The target was the ribbon-helix-helix domain antitoxin of a Bacteroidales toxin-antitoxin system.

Target sequence: MARNNDNKMLQAVLLDENLMKFGDYTPSDISTIEQALDSDNYIINAVAQIIKRTGEGTSEKELWKEIDKFLIDNV

Starting nanobody, numbered sequentially along the chain: QLQLVESGGGLVQAGGSMRLSCAASGSSSTYEDGWHRQAPGKQRELVAAIYREFLEYDDSVKGRFTISRDNTKNTVYLQMNSLKVEDTAVYYCARQDANTRRYLYWGQGTQVTVSS

In silico complex, binder last:
Amino acid sequence: MARNNDNKMLQAVLLDENLMKFGDYTPSDISTIEQALDSDNYIINAVAQIIKRTGEGTSEKELWKEIDKFLIDNV
Amino acid sequence: QLQLVESGGGLVQAGGSMRLSCAASGSSSTYEDGWHRQAPGKQRELVAAIYREFLEYDDSVKGRFTISRDNTKNTVYLQMNSLKVEDTAVYYCARQDANTRRYLYWGQGTQVTVSS
């Protein structure tokens, strides 16, 4: 499904259990792309950058492929 | 080393059901796993694929086949219902690298034969 709201996607992505474990964060403190881009947590920041660069036209599947590529490259 | 091991094939009558299993050590949500099939004299074709919660099916099997994954067992399943003679083929499990999109591993294949 094509995504249409970056803040909604951010909140959904940050609830992924593998990301939470790797990034060691609590997602309830971050609700907007702007907050995530200002975060000291590099996982939160990277997720926000990926969401912003892929844009609201992309599918959720393609977004997750970019997130997973980031995890592979940085673990 | 990662290996894909298929099981569950055999002979079944039309209208019947069969479940294929693909055991993959080191299974991860960062891979796209799938089932392909090849009937005699035909090219291998994608049947179903799974990546995270995203499922894909060939039109000829939609509503009849279900792909699923059990991460606790590192196993991908293909539940095949309402089988037809034209589903007769060798079925292969395959794993694709999410980054490069290359197929990394193929199973040995398991024969599914649907008789009328």
């Amino acid at each position: 499904m094509a995504r249409n709201n970056d803040n909604k996607m951010l909140q959904a992505v940050l609830l992924d259990e593998n990301l939470m474990k790797f990034g060691d964060y609590t997602p309830s403190d971050i609700s907007t792309i702007e907050q995530a881009l200002d975060s000291d947590n590099y996982i939160i920041n990277a997720v926000a950058q990926i969401i912003k660069r892929t844009g609201e036209g992309t599918s959720e599947k393609e977004l997750w492929k970019e997130i997973d590529k980031f995890l592979i490259d940085n673990v | 080393q990662l290996q894909l091991v298929e099981s569950g094939g055999g002979l079944v009558q039309a209208g019947g059901s069969m479940r294929l299993s693909c055991a993959a050590s080191g299974s991860s949500s960062t891979y796209e796993d799938g089932w392909h099939r090849q009937a005699p004299g035909k090219q291998r074709e994608l049947v179903a694929a799974i990546y995270r919660e995203f499922l894909e099916y060939d039109d000829s099997v939609k509503g009849r086949f279900t792909i699923s994954r059990d991460n606790t067992k590192n196993t991908v399943y293909l539940q095949m219902n309402s089988l037809k003679v034209e589903d007769t083929a060798v079925y292969y499990c395959a794993r694709q690298d999410a980054n490069t999109r290359r197929y990394l591993y193929w199973g040995q294949g398991t024969q599914v034969t649907v008789s009328s």

All structures and outcomes here were computed, and none was measured.

## Variant 1

Combining T30I, E32Y, Y51H and E56A sharply decreased predicted affinity relative to the starting nanobody, the initial template. Binder Tyr51 had contacted target Lys61, Trp64, Lys65 and Asp68. Binder Glu32 had formed a salt bridge with Lys61, which binder Glu56 only grazed, and binder Thr30 had rested against Asp68. No reliable complex emerged, and no single mutation could be blamed.

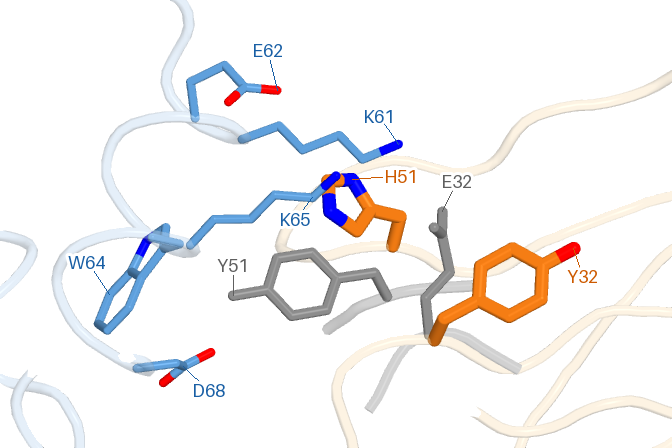
Y51H and E32Y are overlaid on the template's pose (old side chains gray, new orange), with target Lys61, Glu62, Trp64, Lys65 and Asp68 in blue. Throughout, dashed lines are the polar contacts of just the one model drawn; a bond that most other predictions lack is treated as absent in the text.

## Variant 2

Y51Q alone gave a far poorer predicted binder. In CDR2, Tyr51 had packed against target Lys61, Trp64 and Lys65, and hydrogen-bonded to Asp68 and the backbone of Trp64 and Lys65. The variant had no dependable pose, suggesting that glutamine's amide could not replace a ring that both packed and positioned a hydroxyl.

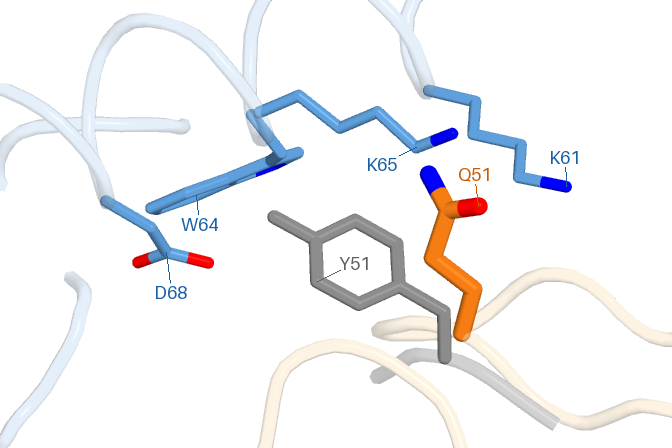
Y51Q is overlaid on the template's pose beside target Lys61, Trp64, Lys65 and Asp68.

## Variant 3

R101K, in CDR3, left predicted affinity about unchanged and was not kept. The salt bridge to target Glu62 disappeared, a positive charge remained near target Lys65, and binder Ala98 gained packing against that lysine. Either the bridge contributed little or the new contact offset its loss.

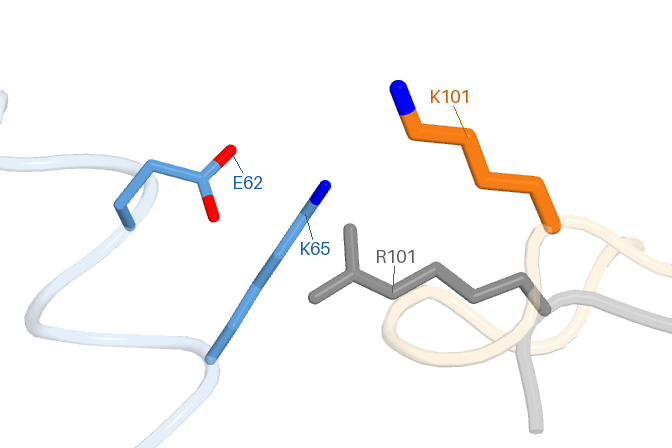
R101K is shown with target Glu62 and Lys65.

## Variant 4

E56W was expected to hurt binding severely. Glu56 in CDR2 had only brushed target Lys61, yet the variant could not be placed reliably. So slight a contact did not explain the effect.

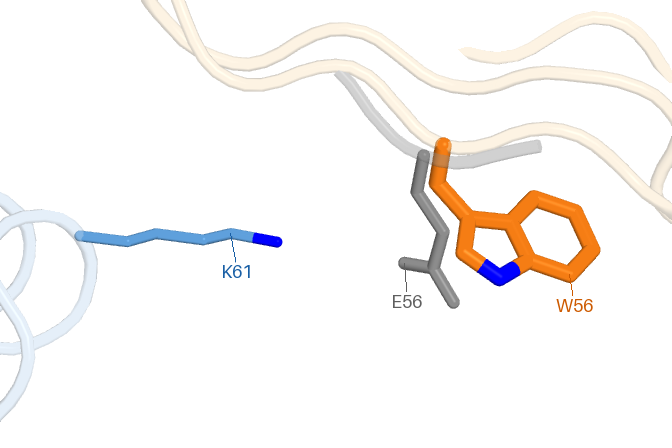
E56W appears beside target Lys61.

## Variant 5

With S29N, Y51W, F54V and R101Y, the nanobody was predicted to bind far worse. Binder Ser29 had lain at the fringe of the interface and Arg101 had paired with target Glu62, while binder Tyr51 and Phe54 had both pressed against target Lys61 and Trp64. Reshaping both aromatic residues may explain why no convincing pose remained, although the mutations' effects were not separated.

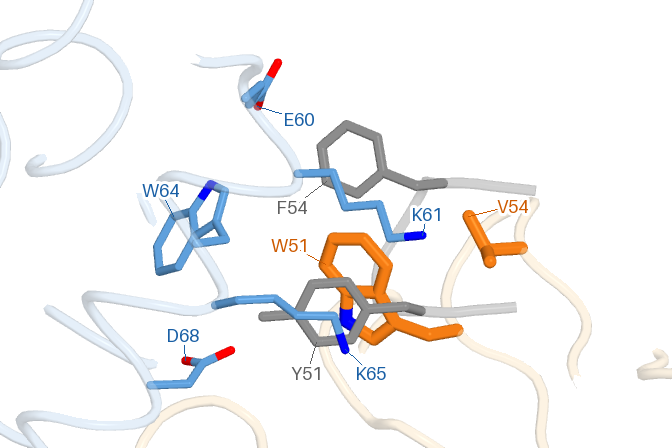
Y51W and F54V are shown with target Glu60, Lys61, Trp64, Lys65 and Asp68.

## Variant 6

Predicted affinity decreased steeply with T30I, Y51R, N99K and R101S. The contacts of binder Thr30, Tyr51 and Arg101, and that of Asn99 with target Lys69, gave way to an uncertain pose. New positive charges facing target lysines may have compounded the loss of the tyrosine.

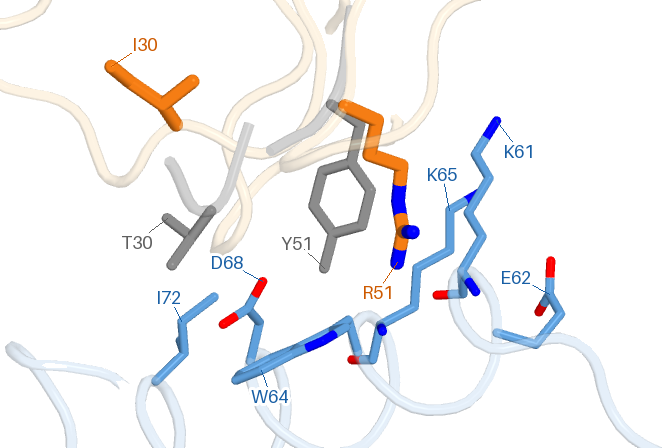
Y51R and T30I are overlaid on the template's pose with target Lys61, Glu62, Trp64, Lys65, Asp68 and Ile72.

## Variant 7

F54Q produced a much poorer predicted binder. The CDR2 phenylalanine had lain against target Glu60, Lys61 and Trp64, and glutamine yielded no credible complex. The indole and neighbouring side-chain carbons probably favored a nonpolar ring.

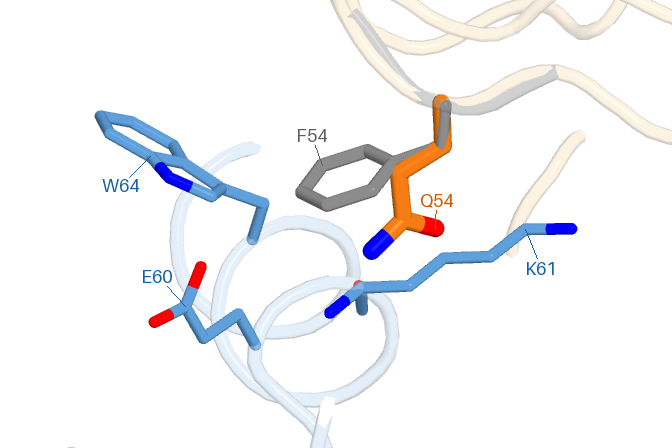
F54Q is overlaid on the template's pose near target Glu60, Lys61 and Trp64.

## Variant 8

R52P greatly decreased predicted affinity. Arg52 in CDR2 had formed salt bridges with target Asp16 and Asp68 while leaning on Trp64. Proline, which left the pose unresolved, removed the charge and may also have distorted the loop.

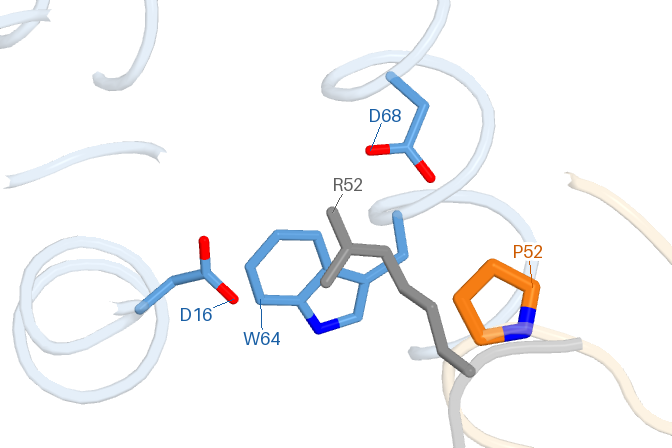
R52P is overlaid on the template's pose with target Asp16, Trp64 and Asp68.

## Variant 9

The R52K variant was predicted to bind much worse. Lysine kept the charge but gave no trustworthy pose. Arginine's flat, branched guanidinium group was probably needed to span target Asp16 and Asp68 while lying against Trp64.

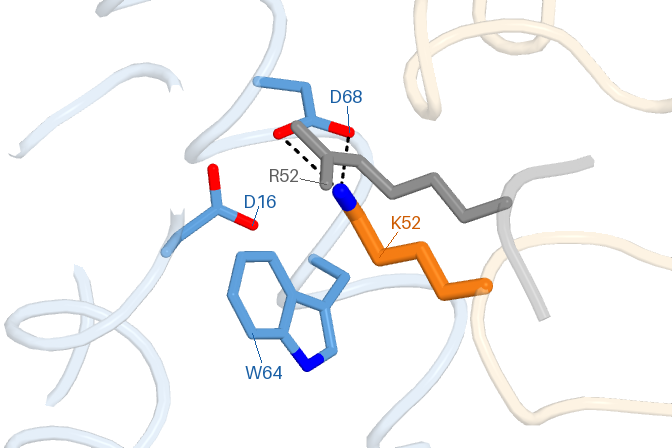
R52K is shown with target Asp16, Trp64 and Asp68.

## Variant 10

R101Y increased predicted affinity, and this variant became the template. Tyrosine gave up the salt bridge to target Glu62 but packed against target Lys65, where arginine had placed a like charge. Binder Glu32 gained packing and a salt bridge with Lys65, and binder Tyr31 reached target Ile72. Better accommodation of Lys65 plausibly accounted for the gain.

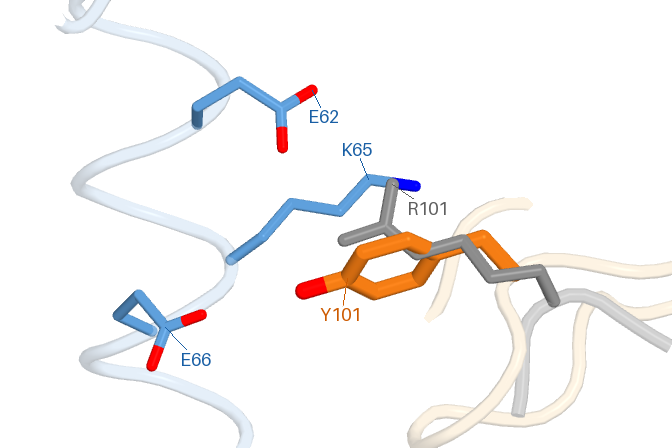
R101Y appears with target Glu62, Lys65 and Glu66.

## Variant 11

T30L, in CDR1, was expected to hurt binding and was not kept. Leucine retained the contact with target Asp68 and added one with Ile72. However, binder Ser29 lost a hydrogen bond to target Asn18, and binder Tyr31 and Glu32 stopped packing against target Ile72 and Lys65, respectively. In this setting, the larger side chain apparently displaced its neighbours.

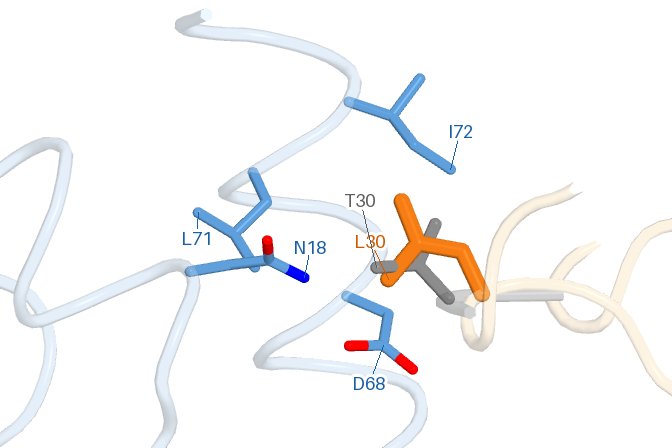
T30L is shown with target Asn18, Asp68, Leu71 and Ile72.

## Variant 12

Together, Y51F, F54Y, A98S and Y101S made a far poorer predicted binder. They removed the Tyr51 hydroxyl, added one to Phe54 and deleted the CDR3 ring resting on target Lys65, while binder Ala98 had only skimmed target Lys69 and Ile72. No reliable pose remained. Losing the Tyr51 hydrogen bonds was a plausible cause but was not isolated.

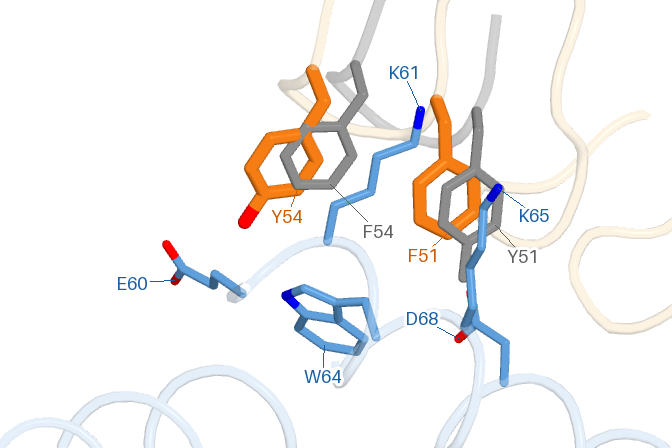
Y51F and F54Y appear with target Glu60, Lys61, Trp64, Lys65 and Asp68.

## Variant 13

Predicted affinity decreased with Y101E. Unlike tyrosine, glutamate made no persistent target contact, despite carrying the opposite charge to target Lys65. Binder Ser29, Tyr31 and Glu32 also lost the same contacts as in variant 11. Packing against Lys65 seemed to matter more here than charge.

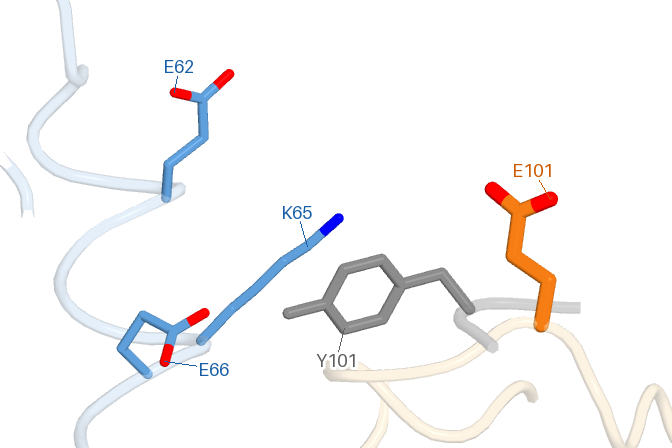
Y101E is shown with target Glu62, Lys65 and Glu66.

## Variant 14

Y31M was expected to help binding and joined R101Y in the template. Like tyrosine, methionine packed against target Ile72, while binder Ser29 traded its hydrogen bond to target Asn18 for contact with Ile72. The flexible side chain may have let CDR1 settle around this nonpolar residue.

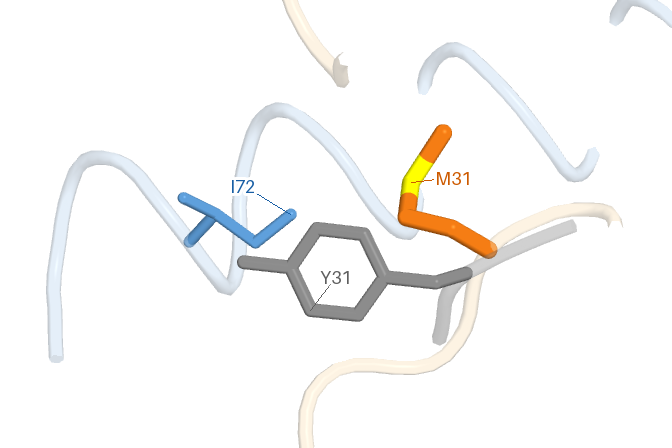
Y31M appears beside target Ile72.

## Variant 15

With F54H, the nanobody was predicted to bind far worse. Packing against target Glu60, Lys61 and Trp64 gave way to an ill-defined complex. Histidine is aromatic but smaller and more polar, so a ring alone appeared insufficient.

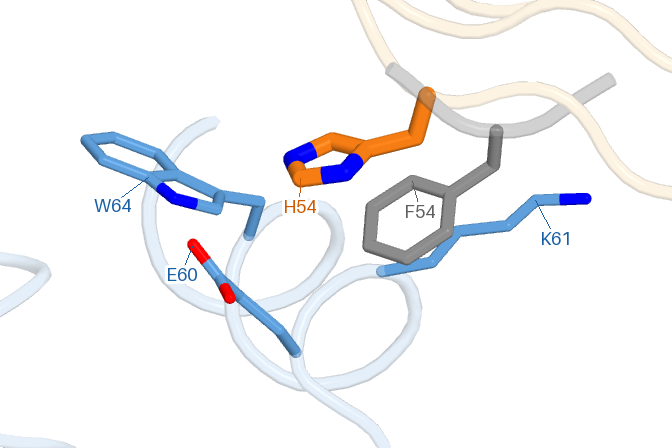
F54H is shown with target Glu60, Lys61 and Trp64.

## Variant 16

R52Q caused a large decrease in predicted affinity. Neutral glutamine could not reproduce the salt bridges to target Asp16 and Asp68, and no dependable pose was found. Taken with R52K, this suggested a need for arginine's shape as well as its charge.

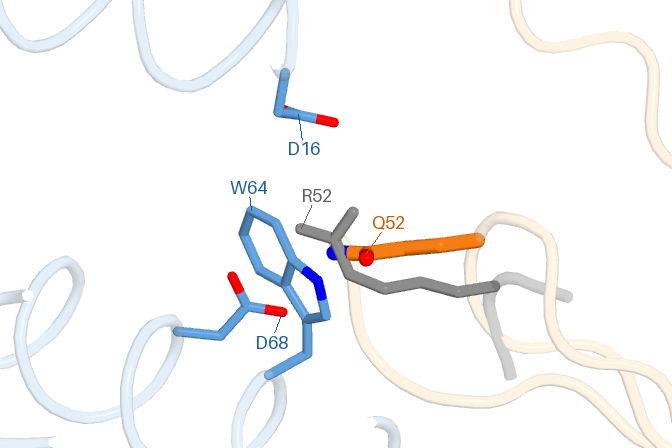
R52Q appears with target Asp16, Trp64 and Asp68.

## Variant 17

S29I, T30L, M31Y and Y101R together gave a better predicted binder, which became the template. Binder Ile29 packed against target Asn18 and Phe22, whereas serine had touched Ile72. Binder Leu30 kept the contact with target Asp68 and added Phe22, Leu71 and Ile72, and the restored Tyr31 still met Ile72. The restored Arg101 kept the packing on target Lys65 and replaced tyrosine's hydrogen bond to target Glu66 with salt bridges to Glu62 and Glu66.

Broader nonpolar contact may have driven the gain, but no mutation could be credited alone. Leu30, Tyr31 and Arg101 had each fared worse in an earlier single comparison, so their value probably depended on their neighbours.

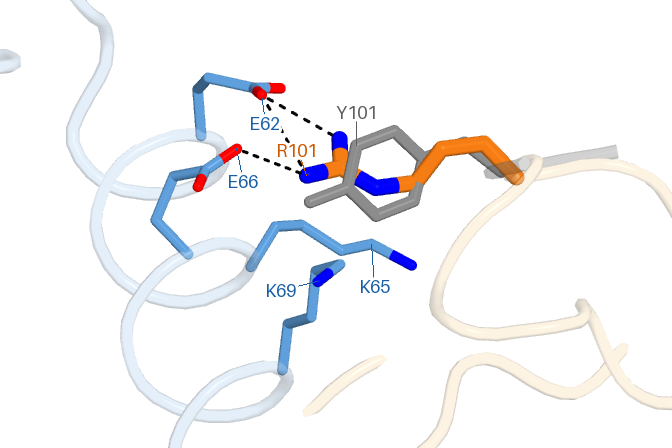
Y101R is shown with target Glu62, Lys65, Glu66 and Lys69.

## Overall design and target preferences

Variant 17 was the best design and was predicted to bind far better than the start. With positions 31 and 101 restored, it differed only by S29I and T30L.

Final sequence: QLQLVESGGGLVQAGGSMRLSCAASGSSILYEDGWHRQAPGKQRELVAAIYREFLEYDDSVKGRFTISRDNTKNTVYLQMNSLKVEDTAVYYCARQDANTRRYLYWGQGTQVTVSS

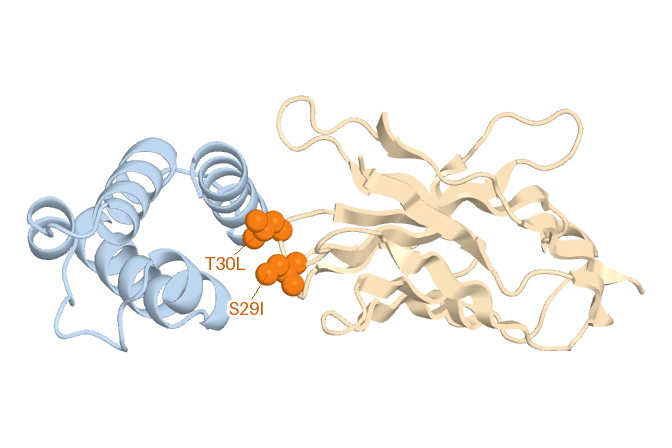
The final complex is shown with the target in pale blue, the binder in pale orange and side chains differing from the start as orange spheres.

The predictions favored a CDR2 core around target Trp64: Tyr51 for packing and hydrogen bonds, Arg52 to bridge target Asp16 and Asp68, and a nonpolar ring at Phe54. In CDR1, they favored aliphatic residues at 29 and 30 together, covering target Phe22, Leu71 and Ile72, with tyrosine or methionine at 31. Binder Glu32 paired with target Lys61 and Lys65 but was never mutated alone. Binder position 101 did best with tyrosine or arginine when it packed against Lys65. The predictions argued against glutamate at 101, tryptophan at 56, Leu30 introduced alone, and every variant that altered 51, 52 or 54, however conservatively.